User: The target is a phage protein, possibly one domain of it, and the binder is a 68-residue minibinder.
Target: MPDEIKVDLENPEIKAAIQAAVDEAVKGLKDKNAELIKDKKELKDELGSLKSKVEGLDLDAIKVLLDKSNQDEESKLIAEGKIEEVIQKRTEKMREEHDKVLKAEKERADKAEAYAEKFKKSVVQSQIVQAAIELEALPEATPDIAFLAQTKFALDENGKAVAVDENGDVVIGKDGQTPMTPKEWVESLREQKPYYWPKPNGMGAPGSNNSKGQPDILKADGSVNMTKLAQLRNENPQLAKELAAKHGIKL
Starting binder: MKKNDDDDDDEEEILEKLKKKVEENLKMALELAKNGSDPESFQFYAEEYQFYQALYLILLKKIKKRKK

Co-folded model of the target and the binder:
């Protein structure tokens, strides 16, 4: 029995068969290498796409969330190699929480803005009251003066009340150049509503005997004396009604 | 020695101090109101303004009632 078969390597048919086998093996390796290059390029492109998707994300914050979260679903996805899906779920959750914080902050800011507008209106009112006091209007007229001014003033950027018209445009004062001030407006009101000021007749009488112009219906503490108001109503019902309205009392 | 003239000078000095406090707190409140980023500080200065303005108006009314 021959233990070995001698192959004639000089035989042209054997050389051709060897070369064909080598060519086929090389072709297989080249095809596999081309496939691996293509796969590597595709993975590199996917990695670049993932980097772009996470550009707006803090990767350290995502890592902390992954470490702190013991969600069974996320652990399963990581174990199955579904990393893009985990990132996407974390991104959605972070976006939802960010949106909740943003909405809460917007609501807080809206409330603060509403309070600031209320404050600015109160500043205007206080400047009108101050002008009425400075011009010595009757104390009982001050609420009416403030009420009449309620829509006629706005606060400028320096904290000064300035007169405005129904369009919100600044009303110019008597100098023709600067905005009308609360003092100027209240002074002009003296001509239109002189009953908001003391009568000019009481010269040289320091006592309160001058009941001719304005009855005193107030107590010493500034509150309304209902007995005096009732007496005034018996004597002059229209005046009593007007004075009571000034103090928020309906007759 | 402390007569009506001394009381009037003291009241005018107090009135000027109150006016200064009113203006300072109003300025701070309005600056903070512009951006709205610090509502707690805004509320503090707004409340300080309201406190000093109330005192200012009370004293001003007292001075005006004392005649002339």
Where does the binder sit?

Reply: It sits mainly along a target helix running from Y115 to E134, with L155, G159 and E136 at the edges. Binder helix 1 contributes L26, A29 and L30, which lie near F119, V123, K120, L155 and G159. Helix 2 contributes F42, Q43, A46, Y49, Q53, Y56, L57, L60 and K64, reaching from Y115 to E136. The structures are modelled, and every binding effect discussed here comes from a computed interface score, not an experiment.

User: The first candidate carries L60A, K64R and K68L. In the parent sequence, L60 contacts the target's I133, K64 lies against E134 and E136, and K68 only grazes E136. Is this variant predicted to bind worse than the parent?

Reply: Yes, much worse by prediction, so the parent stays. A60 and L68 have no steady target contact. R64 forms a salt bridge with E136 but loses E134, and the pose shifts, costing binder Q53 its hydrogen bond to S126. Alanine is probably too small to replace leucine's contact with I133, though the three mutations can't be separated.

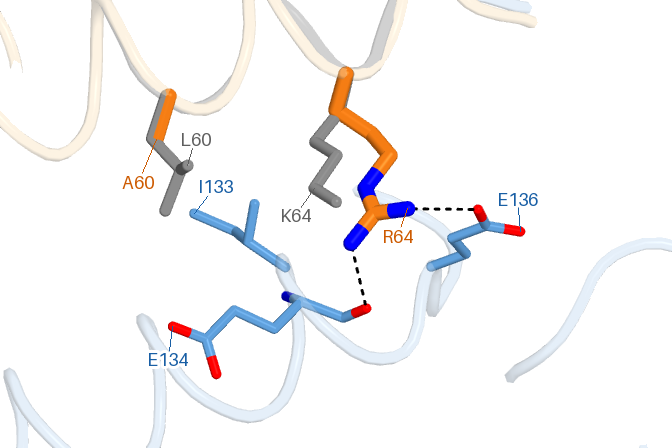
L60A and K64R near target residues I133, E134 and E136, with the old side chains gray, the new ones orange and the target's blue. Dashes in these pictures mark polar contacts in a single prediction; the text follows the consensus of the predictions, so the two can differ.

User: Next, L30Y, L60F and K64F. L30 touches the target's K120 and L155; L60 and K64 have the contacts you just described. Would you keep this variant or drop it?

Reply: Drop it; predicted binding suffers badly. The model finds no placement it can trust, so the new contacts can't be read. Three bulky aromatic rings replacing slimmer side chains may be hard to fit together, but that is only an inference.

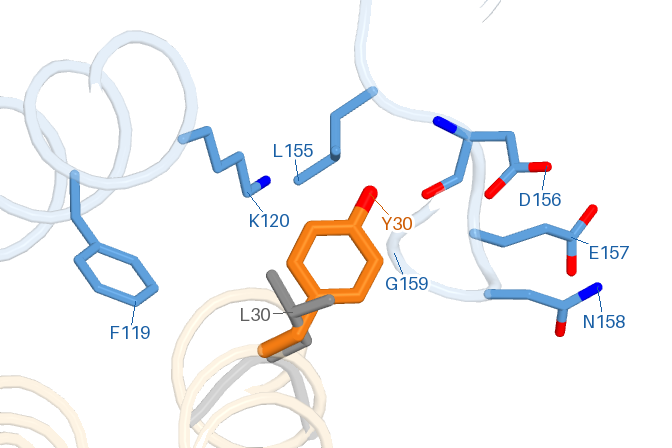
L30Y laid onto the earlier design's pose, near target residues K120, L155 and G159.

User: Claim: P39Y, Q53Y and Y56S together give a better predicted binder than the parent sequence. P39 is only marginally near the target's R108, Q53 hydrogen-bonds to S126 and Q130, and Y56 lies against Q130. Agree or disagree?

Reply: Disagree; the prediction is worse binding. Y39 now reaches Y115, and Y53 contacts S126 and hydrogen-bonds to its backbone, but the Q130 contacts of Q53 and Y56 are gone. The pose shifts, and K19 gains a salt bridge with E134. Serine is likely too short to stand in for Y56, and the gains evidently don't compensate.

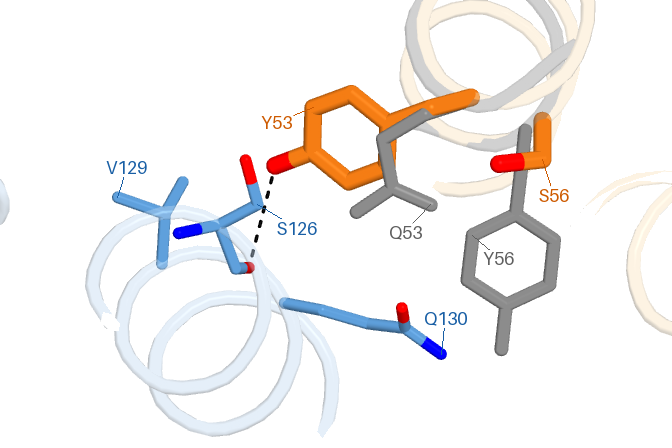
Q53Y and Y56S beside target residues S126, V129 and Q130.

User: Now E48K, K64V and K68R. E48 touches nothing on the target, K64 lies against E134 and E136, and K68 barely meets E136. Is this candidate predicted to be worse at binding than the parent?

Reply: No, it's predicted to bind better, so all three mutations carry forward into a new parent sequence. V64 contacts I133 and E136, while R68 forms a salt bridge with E136 and hydrogen-bonds to its backbone. K48 still touches nothing. A plausible reason is the pairing of opposite charges at R68 and E136, though no variant isolates it.

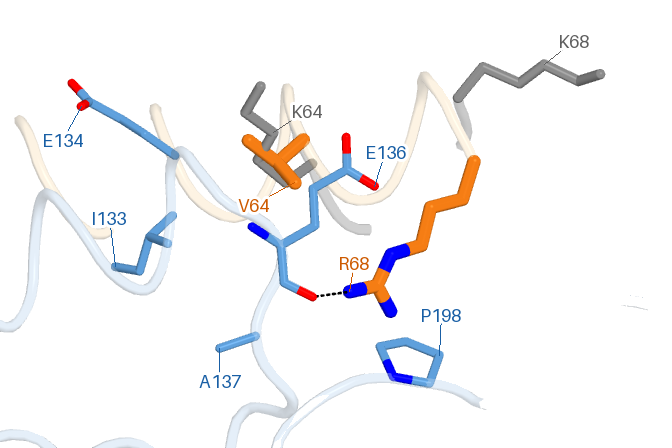
K64V and K68R near target residues I133, E134 and E136.

User: From that new parent, take F42W, L60M and K61R. F42 contacts the target's Y115, A116 and F119; L60 contacts I133 and E134; K61 contacts I133. Keep it or drop it?

Reply: Drop it; predicted binding declines. W42 keeps Y115 and F119 but loses A116. M60 holds both its contacts, and R61 adds P139 and a hydrogen bond to T142. However, the pose shifts and R68 loses its salt bridge with E136. That lost charge pairing may contribute, as may tryptophan's extra bulk.

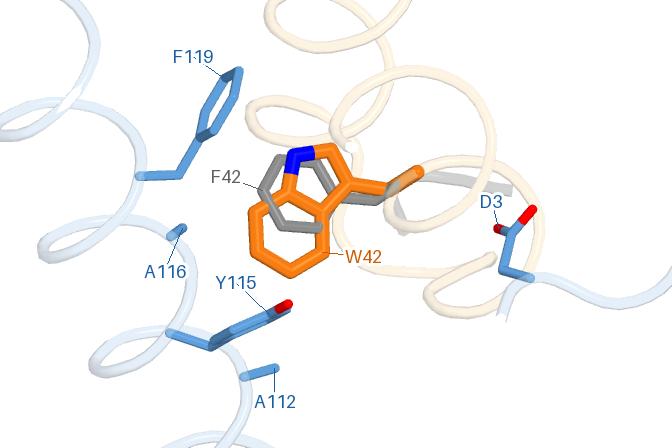
F42W near target residues Y115, A116 and F119.

User: Claim: A29G, S41A and A54G improve predicted binding over the parent. A29 lies against the target's F119, while S41 and A54 have no steady target contact. Agree?

Reply: Disagree; this one is predicted to bind worse. G29 is left with only a marginal contact to F119, and positions 41 and 54 still touch nothing. The pose also shifts. Glycine has no side chain to offer F119 and tends to loosen helices, so both glycines are suspects.

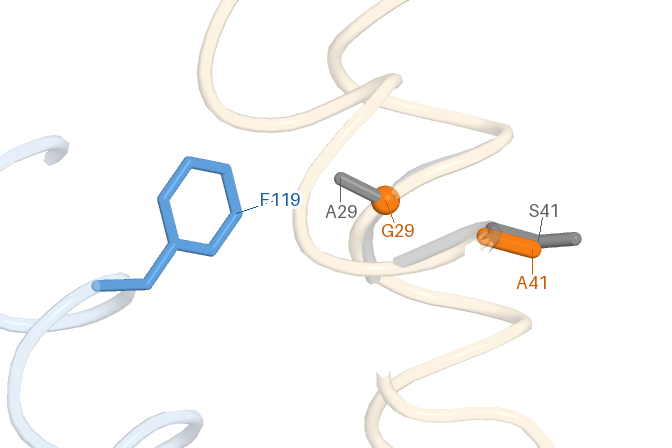
A29G and S41A, with target residue F119.

User: How about L26R, A29T and L57N? L26 contacts the target's F119, V123 and G159; A29 contacts F119; L57 contacts Q130 and I133. Is the variant worse than the parent by prediction?

Reply: Yes, far worse. The modelled complex is too uncertain to say what the new residues touch. All three mutations add polarity, and R26 brings a charge to a spot beside F119 and V123, which probably suits those greasy neighbors poorly.

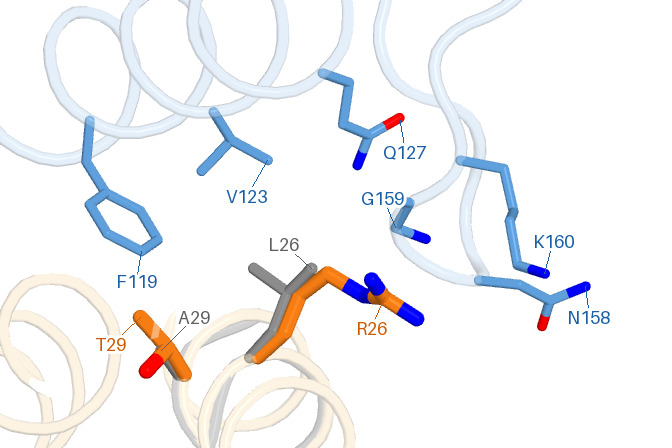
L26R and A29T laid onto the earlier design's pose, near target residues F119, V123 and G159.

User: Then A29M, K34T and Q50E. A29 again lies against F119, K34 touches nothing, and Q50 is only loosely near F119 and S122. Keep or drop?

Reply: Drop it; the predicted loss is large. Again there is no reliable pose from which to read contacts. Methionine is much longer than alanine, so crowding against F119 is a reasonable suspicion, but K34T and Q50E came along too.

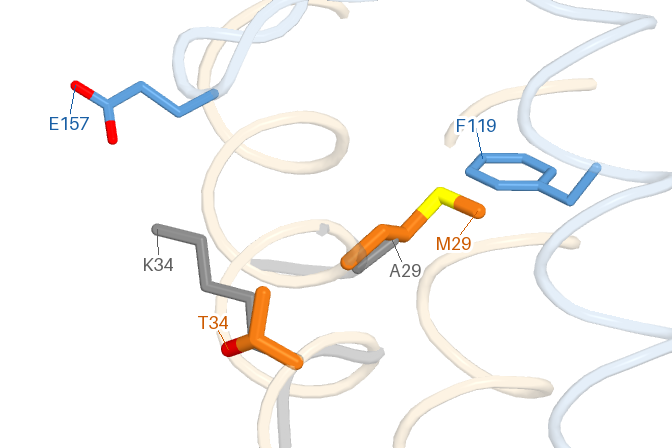
A29M and K34T laid onto the earlier design's pose, near target residues F119 and E157.

User: Claim: A33L, K34S and F42Q make a better predicted binder than the parent. A33 is only marginally near the target's A116, K34 has no contact, and F42 touches Y115, A116 and F119. Your view?

Reply: Disagree; predicted binding is much worse, and the model can't place this variant with confidence either. Glutamine gives up the aromatic, nonpolar ring that F42 offers Y115 and F119, which is a likely part of the problem. A33L adds bulk nearby and can't be excluded.

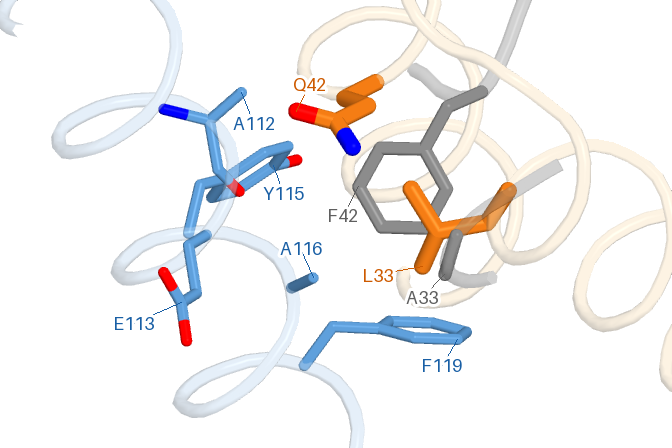
F42Q and A33L laid onto the earlier design's pose, near target residues Y115, A116 and F119.

User: What about F42L, Q43L and L60M? F42 has those same three contacts, Q43 lies against the target's Y115, and L60 meets I133 and E134. Is it predicted to be worse than the parent?

Reply: Yes, much worse. L42 keeps Y115 and A116 but loses F119. L43 still meets Y115, and M60 even adds Q130. The pose shifts, with L30 losing K120 and V64 losing I133. Leucine is smaller than phenylalanine and lacks its ring, which may explain the lost F119 contact.

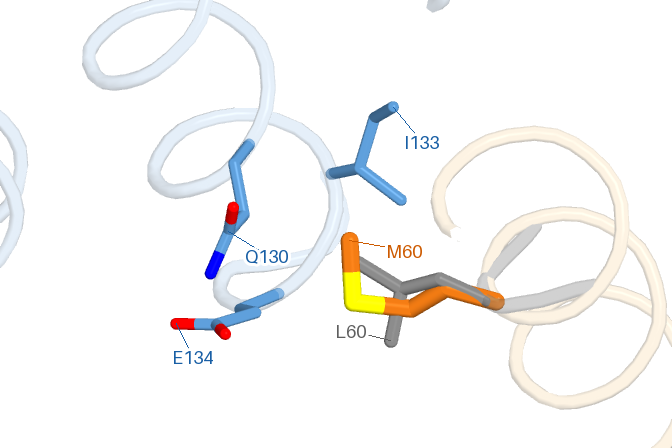
L60M near target residues Q130, I133 and E134.

User: Now L30Q, L57I and V64I. L30 contacts the target's K120 and L155, L57 contacts Q130 and I133, and V64 contacts I133 and E136. Keep this variant or drop it?

Reply: Drop it; binding is predicted to fall sharply. Q30 hydrogen-bonds to the backbone of D156 and G159 but gives up K120 and L155. I57 keeps both contacts, while I64 keeps only E136. The pose shifts and Q53 loses its hydrogen bond to S126. Trading a nonpolar side chain for a polar one at position 30 is a likely cost.

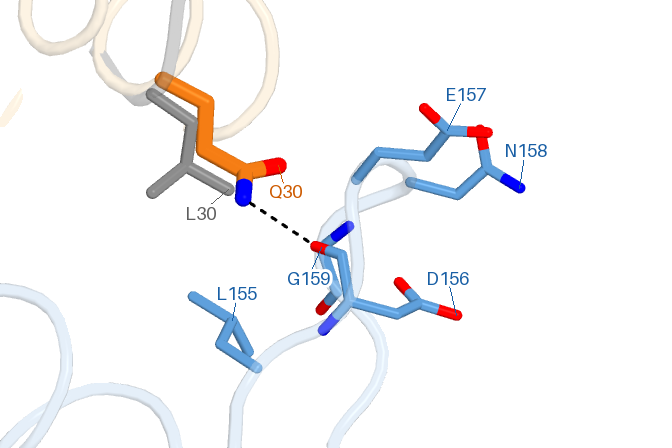
L30Q near target residues L155, D156 and G159.

User: Claim: D9K, E13A and K48E beat the parent sequence in predicted binding. None of the three original residues has a steady target contact. Agree or disagree?

Reply: Disagree; predicted binding is worse. The new residues don't touch the target either, though the pose shifts. K48E reverses a mutation carried forward earlier, but the contacts don't explain the loss or show which change matters.

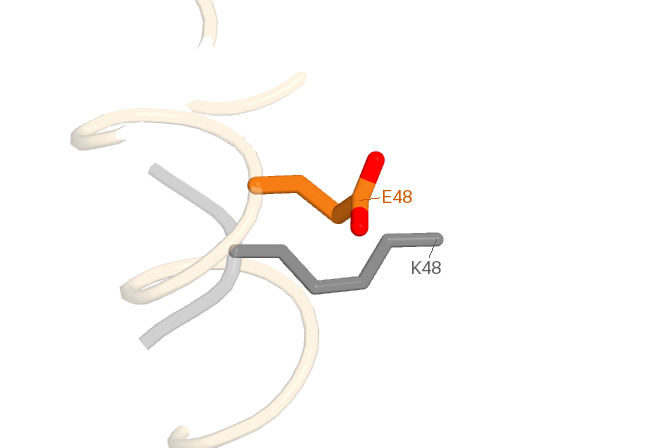
K48E, with no target residue close enough to be drawn.

User: Next, A33G, Q43D and Q53M. A33 only skims A116, Q43 lies against Y115, and Q53 hydrogen-bonds to S126 and Q130. Is this predicted to be a worse binder than the parent?

Reply: No, the two are predicted to be comparable, so the parent stays. D43 keeps Y115 and adds a hydrogen bond to it. M53 contacts S126 without either old hydrogen bond, while Y56 gains one to Q130. V64 loses I133 as the pose shifts. Gains and losses may roughly cancel.

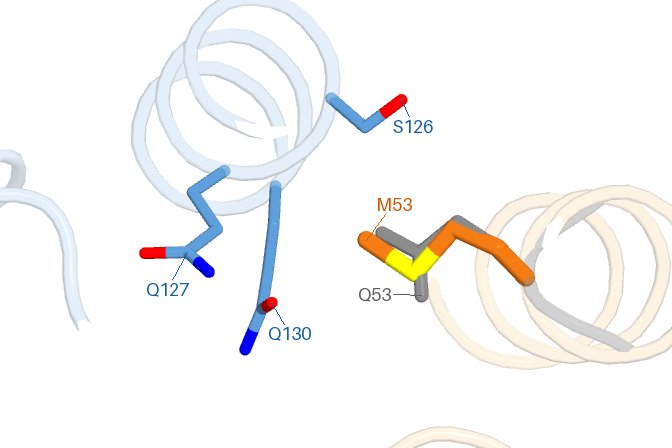
Q53M near target residues S126, Q127 and Q130.

User: Q53M comes up again, now with I14E and E23D. I14 and E23 have no steady target contact, and Q53 makes the same two hydrogen bonds. Would you keep it?

Reply: Keep it; predicted binding improves, and all three mutations join the parent sequence. M53 again contacts S126 in place of the hydrogen bonds, E14 and D23 touch nothing, and V64 loses I133 in a shifted pose. The contacts don't account for the gain, and Q53M can't be given sole credit.

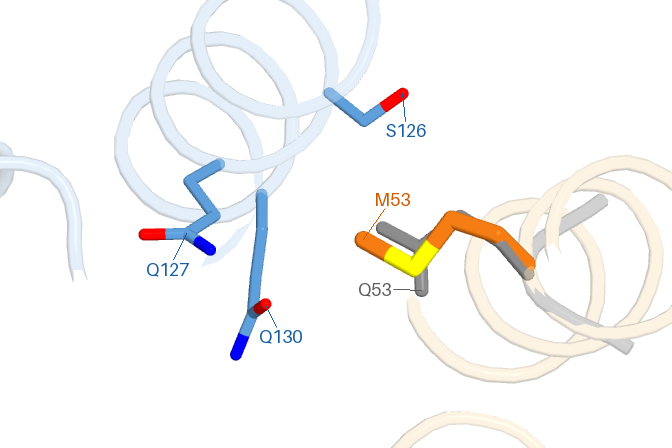
Q53M, here alongside I14E and E23D, near target residues S126, Q127 and Q130.

User: Claim: adding S37K, Q43E and F44Y to this updated parent improves predicted binding. Q43 lies against Y115; S37 and F44 have no steady contact. Agree?

Reply: Disagree; it's predicted to be about equal, so nothing carries forward. E43 still lies against Y115, and K37 and Y44 remain off the target, although the pose shifts. Keeping the one direct contact fits the flat result.

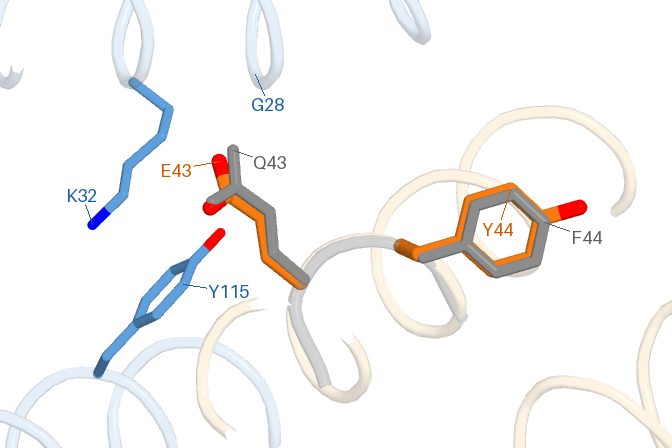
Q43E and F44Y near target residues G28, K32 and Y115.

User: Take A54Q, I58Q and R66A, where none of the originals touches the target. Is the variant worse at binding, as predicted?

Reply: No, they're comparable by prediction, and the parent is unchanged. The replacements touch nothing on the target either. The pose shifts and V64 regains I133, with no clear benefit. Positions facing away from the target may simply matter less.

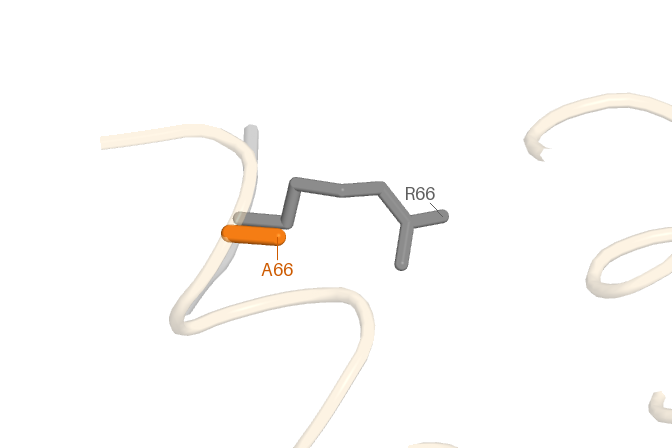
R66A, with no target residue close enough to be drawn.

User: And Q43I, K61V and V64N? Q43 meets Y115, K61 meets I133, and V64 meets E136. Keep or drop?

Reply: Drop it; predicted binding suffers. I43 and V61 keep their contacts, while N64 swaps E136 for a hydrogen bond to the backbone of I133, and the pose shifts. Replacing nonpolar valine with polar asparagine may hurt, but the other two mutations could share the blame.

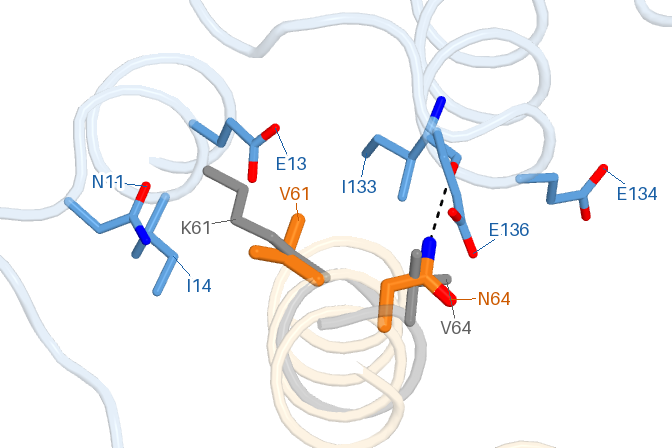
V64N and K61V near target residues I133, E134 and E136.

User: Which sequence comes out best overall?

Reply: The parent that holds E48K, K64V and K68R plus I14E, E23D and Q53M. It is predicted to bind far better than the starting design.
Best design: MKKNDDDDDDEEEELEKLKKKVDENLKMALELAKNGSDPESFQFYAEKYQFYMALYLILLKKIVKRKR

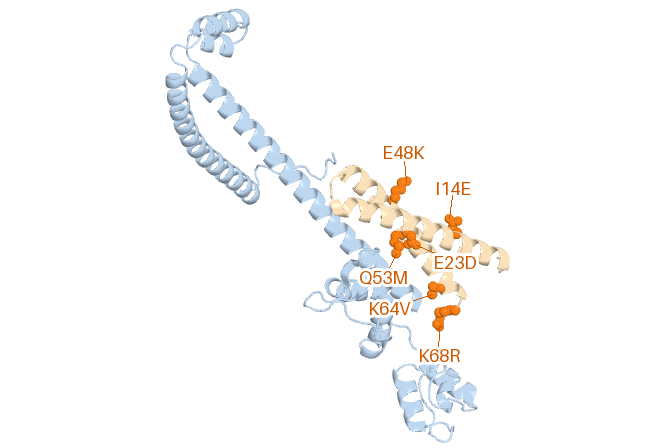
The whole complex, target pale blue and binder pale orange, with the side chains that differ from the start as orange spheres.

User: So what does this target want from a binder?

Reply: The predictions favor a nonpolar stripe along the Y115 to E134 helix. L26, L30, L57 and L60 are best left as leucines: every replacement tried there sits in a losing combination. Position 29 favors alanine, since glycine, threonine and methionine all come with losses. Position 42 favors phenylalanine over tryptophan, leucine or glutamine. A46 and Y49 also contact F119 but are never varied, so their importance is untested.

At position 43, facing Y115, aspartate and glutamate appear in neutral combinations, isoleucine and leucine in losing ones, so a polar residue looks safer. Position 53 accepts methionine, while tyrosine appears only in a loss. Near E136, valine at 64 and arginine at 68 arrive together in an improvement, and the arginine's positive charge suits that glutamate.

Avoid charge beside F119 and V123, and avoid trimming L60 or Y56. Most of these lessons come from bundled mutations, so they are leanings rather than proof, and whether any of these designs really binds is unknown.